How do you cover a patch of aromatic and aliphatic side chains that has histidines, lysines and polar backbone groups scattered through it? Burying the oily parts sheds water, but each polar group buried with them may need a new partner. That is the problem posed by our target, a Gfo/Idh/MocA-like oxidoreductase N-terminal domain-containing protein from Bacteroidota.

The target: MNQILNVGLASFGMSGRVFHAPFIANHSFFKLYAIVERSNNYSREKYPQSKLYRSFDELLNDEAIDLIVVNTPVQTHYDFAKKALLHKKMYWLKNHLPQMATKPKNSIN

The starting minibinder, 74 residues long: MTEREKKYKESLKEAVKIYKEKGFSKNELGKFVLAAAVLFKEEGLSDDFDEDDYKKARKIGNEVLDEILEEEKN

Predicted complex (target, then binder):
Amino acid sequence: MNQILNVGLASFGMSGRVFHAPFIANHSFFKLYAIVERSNNYSREKYPQSKLYRSFDELLNDEAIDLIVVNTPVQTHYDFAKKALLHKKMYWLKNHLPQMATKPKNSIN
Amino acid sequence: MTEREKKYKESLKEAVKIYKEKGFSKNELGKFVLAAAVLFKEEGLSDDFDEDDYKKARKIGNEVLDEILEEEKN
């Protein structure tokens, strides 16, 4: 029996609704445990068993979440990754390679 | 190994090192490496990653864990 990771999905916009939530919810390694929607309730129709949160901070405070998928705009990724590490949460930055909360890419220069 | 796979491995090593430094256990690191392989394949956005890439990402993940957790040599 495989271990199941509880996933918190940081947004439920177009890509979250079409790609991230269905993939996570249907993959045997994951449970779509929580979803952030700041003002809408769209997730309630397809994922009523998930927890609905209104902010990223609420995801961070839920002890049951193993992994946060940061599918928010790219300019939020550094700050959200930093916050996740401070709360000892692992994370995945959408459209990123697996790195990294503590190194902004300003070191390119 | 493709260029995309090399970048994935380098990036995964950096993330695992950060998590190890932050005190995540070997079990937690293993779960992350598994999750990363699944998520990287799902995004399917890499120019060089194909349908077999879950197996390749899993192999790369195990290599990263072995290298960072350092088996005692000597």

Every structure and binding verdict here is computed from a model, not measured. The binder meets the target mainly through its first two helices. Each mutant is built from the best design so far, the reference, and compared with it. Mutations are always in the binder.

Are serine in place of Glu28 and valine in place of Phe32 gain-of-affinity mutations? No, predicted affinity drops sharply, and no reliable pose emerges. Glu28 only grazes the target's Met90, but Phe32, on helix 2, rests against its Met90 and Pro98. Valine may be too short to fill that space.

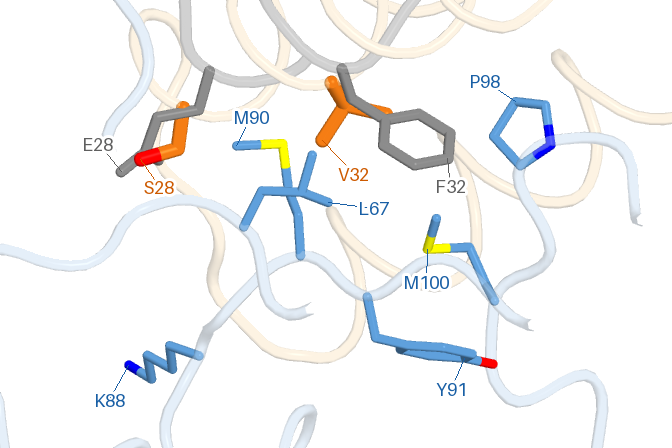
Valine at 32 and serine at 28 near the target's Met90 and Pro98, with old side chains gray, new ones orange and target residues blue. These views use one predicted model apiece and draw its polar contacts as dashes; a bond that most other predictions lack is treated as absent in the text.

How does predicted affinity change with isoleucine in place of Lys22, tyrosine in place of Phe32 and leucine in place of Glu42? It holds about steady, so the reference stays. Ile22 makes a backbone hydrogen bond to the target's Lys88. Tyr32 trades the target's Pro98 for Leu67 and hydrogen-bonds to its Tyr91 backbone, while Leu42 reaches beyond the target's Phe23 to its Phe19 and His20. These new contacts bring no clear net gain.

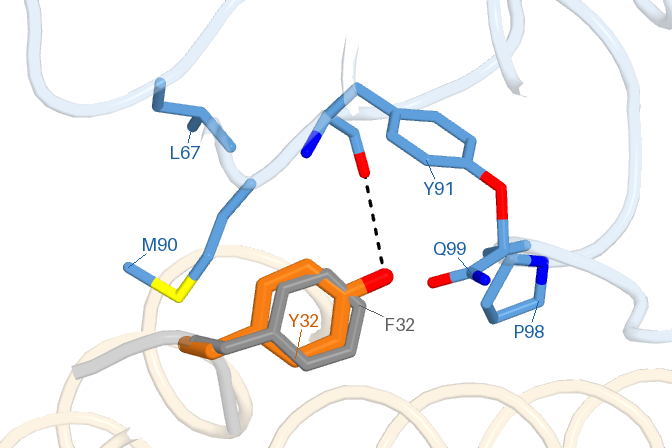
Tyrosine in place of Phe32, with the target's Leu67, Met90 and Tyr91.

Do glutamate in place of Leu12 and methionine in place of Gly23 raise predicted binding? They don't; they lower it greatly, leaving the pose uncertain. Leu12 leans on the target's Pro98, and Gly23, in a loop, hydrogen-bonds through its backbone to the target's Lys88. A charge beside proline or a less accommodating loop could be responsible.

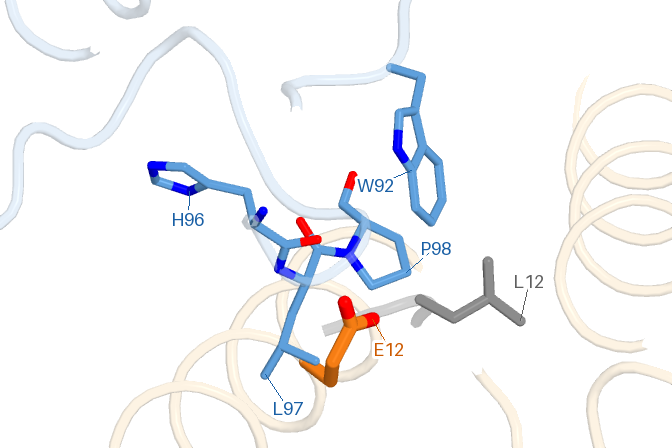
Glutamate in place of Leu12, laid onto the earlier pose near the target's Leu97 and Pro98.

Is affinity gained with threonine in place of Ile18, aspartate in place of Glu28, glycine in place of Lys31 and valine in place of Ala36? No, predicted affinity falls steeply, with no dependable pose. Ile18 normally touches the target's Leu85 and Met100, Lys31 its Leu5, and Ala36 its Trp92. Threonine and glycine offer less nonpolar surface, and valine may crowd the tryptophan.

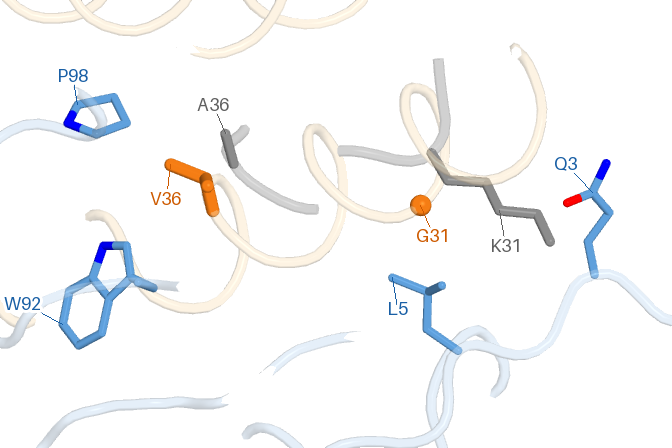
Glycine at 31 and valine at 36, with the target's Leu5 and Trp92.

What happens to predicted affinity with methionine in place of Tyr19 and serine in place of Glu43? It plunges, and the model cannot place the binder with confidence. Tyr19 lies against the target's Leu85, Met90 and Tyr91, while Glu43 hydrogen-bonds to its Trp92 and Asn95 backbone. Losing either the ring or the carboxylate's reach might explain this.

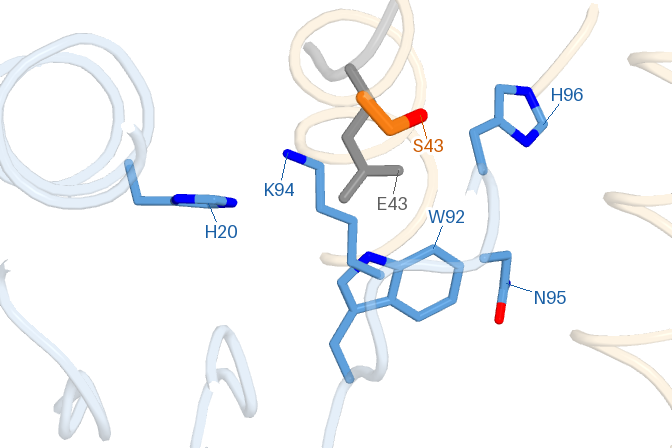
Serine in place of Glu43, with the target's His20, Trp92 and Asn95.

Does binding rise with lysine in place of Leu12, aspartate in place of Glu28, proline in place of Ala35 and arginine in place of Leu45? It doesn't; predicted binding is far weaker and the pose unresolved. Proline is one suspect, since it would disrupt helix 2 where Ala35 meets the target's Phe30.

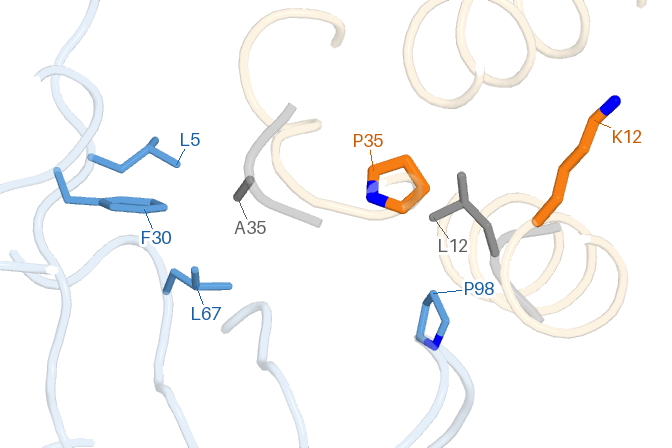
Proline at 35 and lysine at 12, laid onto the earlier pose with the target's Phe30 and Pro98.

Do valine in place of Ala15, leucine in place of Phe32 and tyrosine in place of Glu42 make a gain-of-affinity mutant? No, predicted affinity is much reduced, and no convincing pose forms. The mutant removes the ring at 32 and adds bulk where Ala15 meets the target's Pro98 and Glu42 its Phe23. Any of these could spoil the fit.

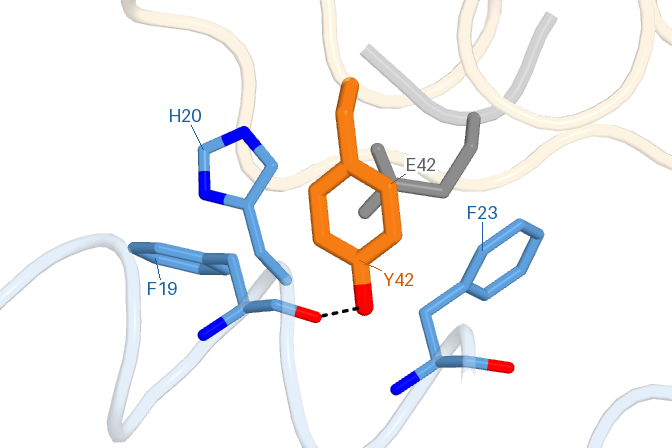
Tyrosine in place of Glu42, with the target's Phe19, His20 and Phe23.

Where does predicted affinity go with phenylalanine in place of Tyr19, isoleucine in place of Val38 and leucine in place of Glu42? It rises, and this mutant becomes the reference. The binder's Phe19 keeps tyrosine's packing partners but gives up a hydrogen bond to the target's Tyr91 backbone. Ile38 adds the target's Phe29 to its Phe23, His27 and Phe30, and Leu42 again covers the target's Phe19, His20 and Phe23. Fuller coverage of these rings plausibly outweighs contacts that helix 1 loses at the target's Pro98 and Gln99.

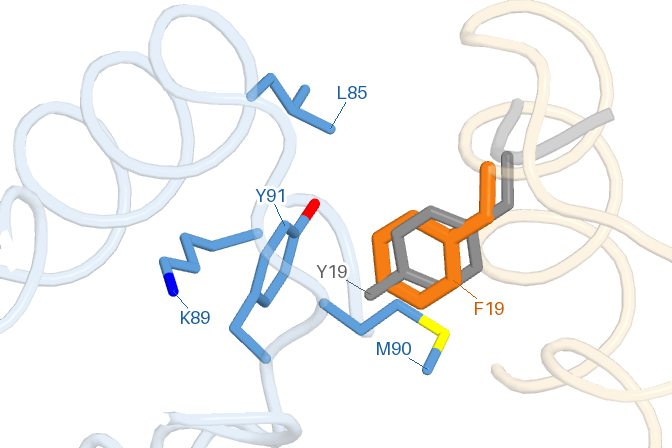
Phenylalanine in place of Tyr19, with the target's Leu85, Met90 and Tyr91.

Do asparagine in place of Ala15, glutamate in place of Lys22 and threonine in place of Ala35 strengthen predicted binding? They don't; they weaken it severely, with no trustworthy pose. Ala15 now has no stable contact, but Lys22 touches the target's Leu85, and Ala35 sits against its Phe29 and Phe30. A branched, polar threonine may fit poorly there.

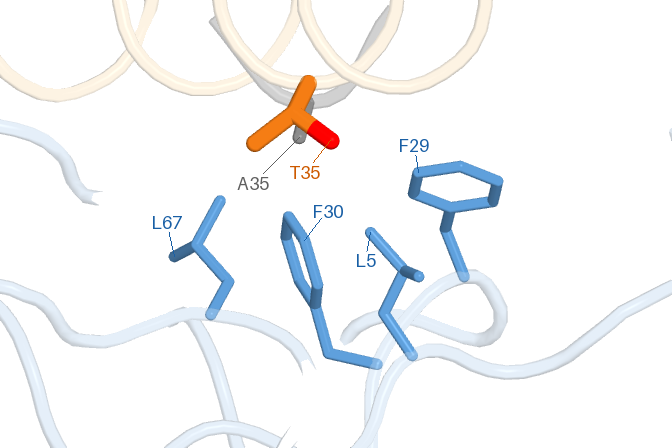
Threonine in place of Ala35, with the target's Phe29 and Phe30.

Is there an affinity gain from proline in place of Lys7, aspartate in place of Glu14, histidine in place of Lys22 and isoleucine in place of Leu39? No, predicted affinity declines. Positions 7 and 14 make no steady contact before or after. His22 keeps the target's Leu85, Ile39 keeps its Phe30 and Trp92, and new hydrogen bonds appear. The contacts don't explain the loss; proline and aspartate may destabilize helix 1.

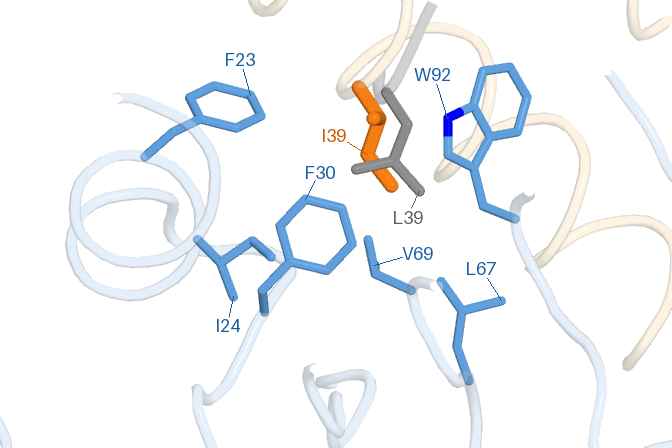
Isoleucine in place of Leu39, with the target's Phe30 and Trp92.

How does predicted affinity respond to leucine in place of the binder's Phe19 and tyrosine in place of Phe40? It falls a long way. Tyr40 picks up the target's Leu97, but Leu19 retains only the target's Met90, losing Leu85 and Tyr91. Leucine seems unable to span the surface a ring covers.

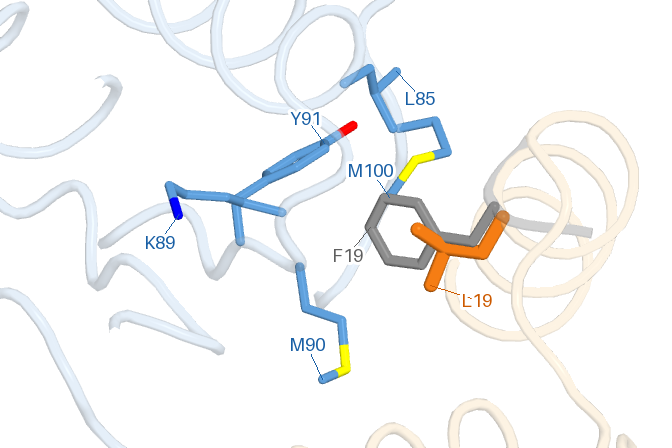
Leucine in place of the binder's Phe19, with the target's Leu85, Met90 and Tyr91.

Do lysine in place of Glu14, histidine in place of Ala15 and arginine in place of Leu39 raise predicted binding? They don't; it drops heavily, and the pose is in doubt. Of the original residues, only Leu39 holds steady contacts, with the target's Phe30 and Trp92. Burying a charge there is probably costly.

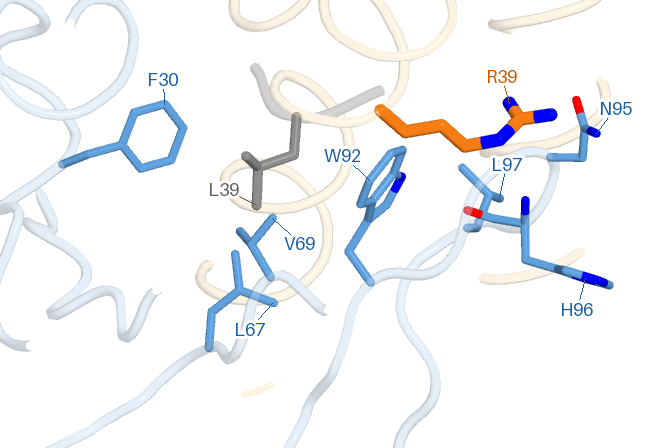
Arginine in place of Leu39, with the target's Phe30 and Trp92.

Are isoleucine in place of Lys22 and tyrosine in place of Phe40 gain-of-affinity mutations? Yes, predicted affinity improves, and both pass into the new reference. Ile22 touches the target's Leu85 as lysine did, Tyr40 has no steady partner, and Lys31 gains contact with the target's Gln3. An uncharged neighbor may suit Leu85, though the contacts explain little and Ile22 also appeared in the neutral mutant. Tyr40's presence here does point to Leu19 as the likelier cause of that earlier drop.

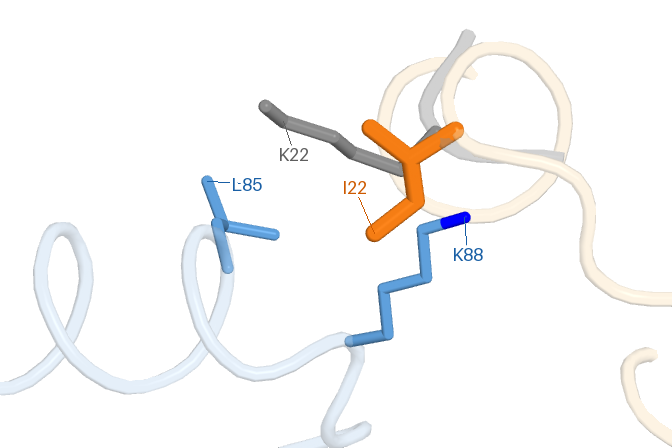
Isoleucine in place of Lys22, with the target's Leu85 and Lys88.

What do asparagine in place of the binder's Phe19 and arginine in place of Lys31 do to predicted affinity? It falls sharply, with no credible pose. Arginine preserves the charge beside the target's Gln3 and Leu5, whereas asparagine puts a small amide where a ring covered the target's Leu85, Met90 and Tyr91. The latter looks more damaging.

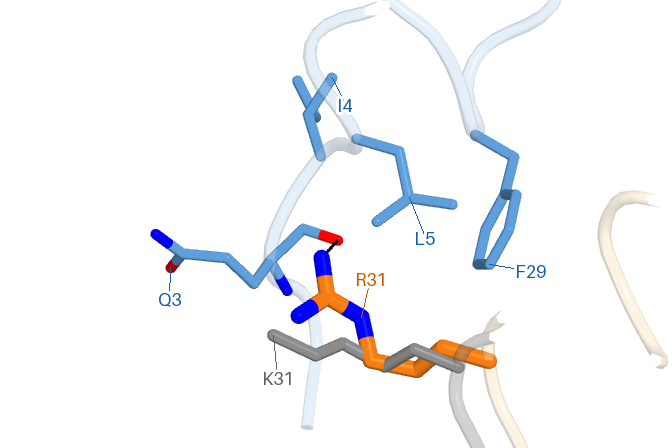
Arginine in place of Lys31, with the target's Gln3, Leu5 and Phe29.

Does binding improve with glutamine in place of Ile38, valine in place of Leu42 and proline in place of Glu43? It doesn't; predicted binding is far lower, and the pose shifts. Gln38 hydrogen-bonds to the target's His27 but loses its Phe23 and Phe29. Val42 reaches only the target's Phe23, and Pro43 abandons its Trp92 and Asn95. The new bond apparently cannot repay the lost packing.

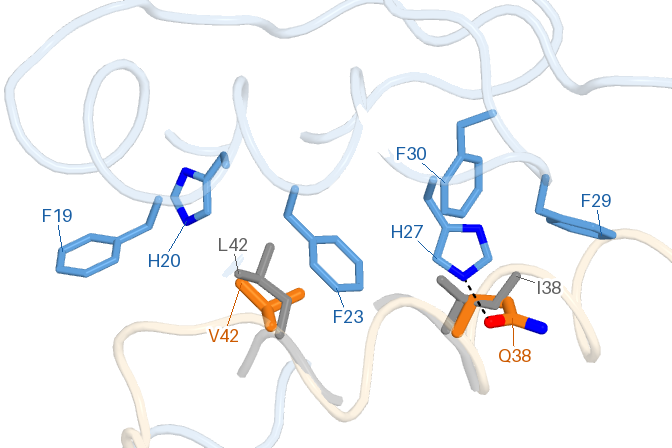
Glutamine at 38 and valine at 42, with the target's Phe19, Phe23, His27 and Phe29.

Is affinity gained with valine in place of Ile38, isoleucine in place of Leu39 and lysine in place of Leu42? No, predicted affinity is greatly reduced, and the binder finds no settled pose. Val38 and Ile39 have each appeared in docked designs, so suspicion falls on the charge at 42, where leucine covers the target's Phe19, His20 and Phe23.

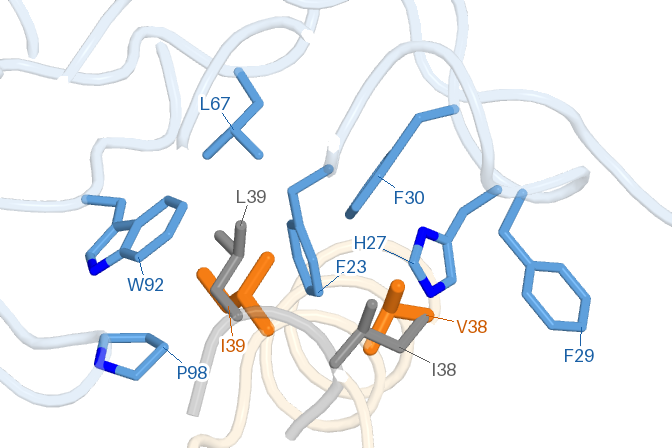
Valine at 38 and isoleucine at 39, with the target's Phe23, Phe30 and Trp92.

How does predicted affinity change with tyrosine in place of Phe32, asparagine in place of Gly44, leucine in place of Ala57 and asparagine in place of Asp66? It rises, making this the reference. Tyr32 keeps the target's Leu67 and Met90 and adds a hydrogen bond to its Tyr91 backbone. Elsewhere, Tyr40 meets the target's Trp92 and Glu43 its Lys94. The new bond is an appealing explanation, but Tyr32 was also in the neutral mutant, and the other mutations, though lacking steady contacts, could act through the fold.

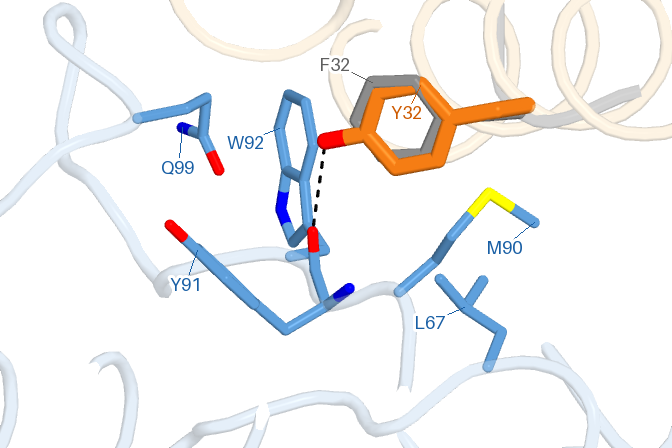
Tyrosine in place of Phe32, with the target's Leu67, Met90 and Tyr91.

That mutant is the best overall, with a confidently modelled interface and predicted binding far better than the start: MTEREKKYKESLKEAVKIFKEIGFSKNELGKYVLAAAILYKLENLSDDFDEDDYKKLRKIGNEVLNEILEEEKN

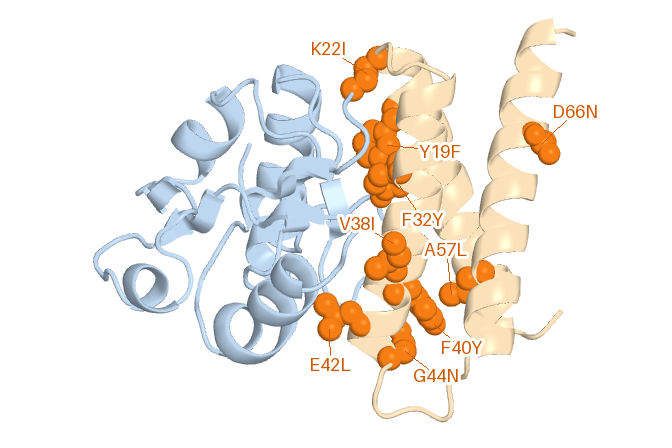
The final complex, target pale blue and binder pale orange, with side chains that differ from the start as orange spheres.

So what does this target want? Mutations came in groups, so individual preferences are inferences. Along helix 2, the predictions favor nonpolar residues: a small Ala35 against the target's Phe29 and Phe30, Ile38 and Leu42 over the rings around its Phe23, and Ala36 and Leu39 beside its Trp92. Near the target's Leu85 and Met90, they favor aromatic rings at binder positions 19 and 32, supported by Ile18, Ile22 and Phe24.

The favored polar groups have partners: the Tyr32 hydroxyl bonds to the target's Tyr91 backbone, and Glu43 to its His20, Trp92 and Asn95 backbone. The predictions argue against replacing the rings at 19 or 32 with non-aromatic side chains, putting polar or charged groups at 35, 38, 39 or 42, and placing proline within the binding helices.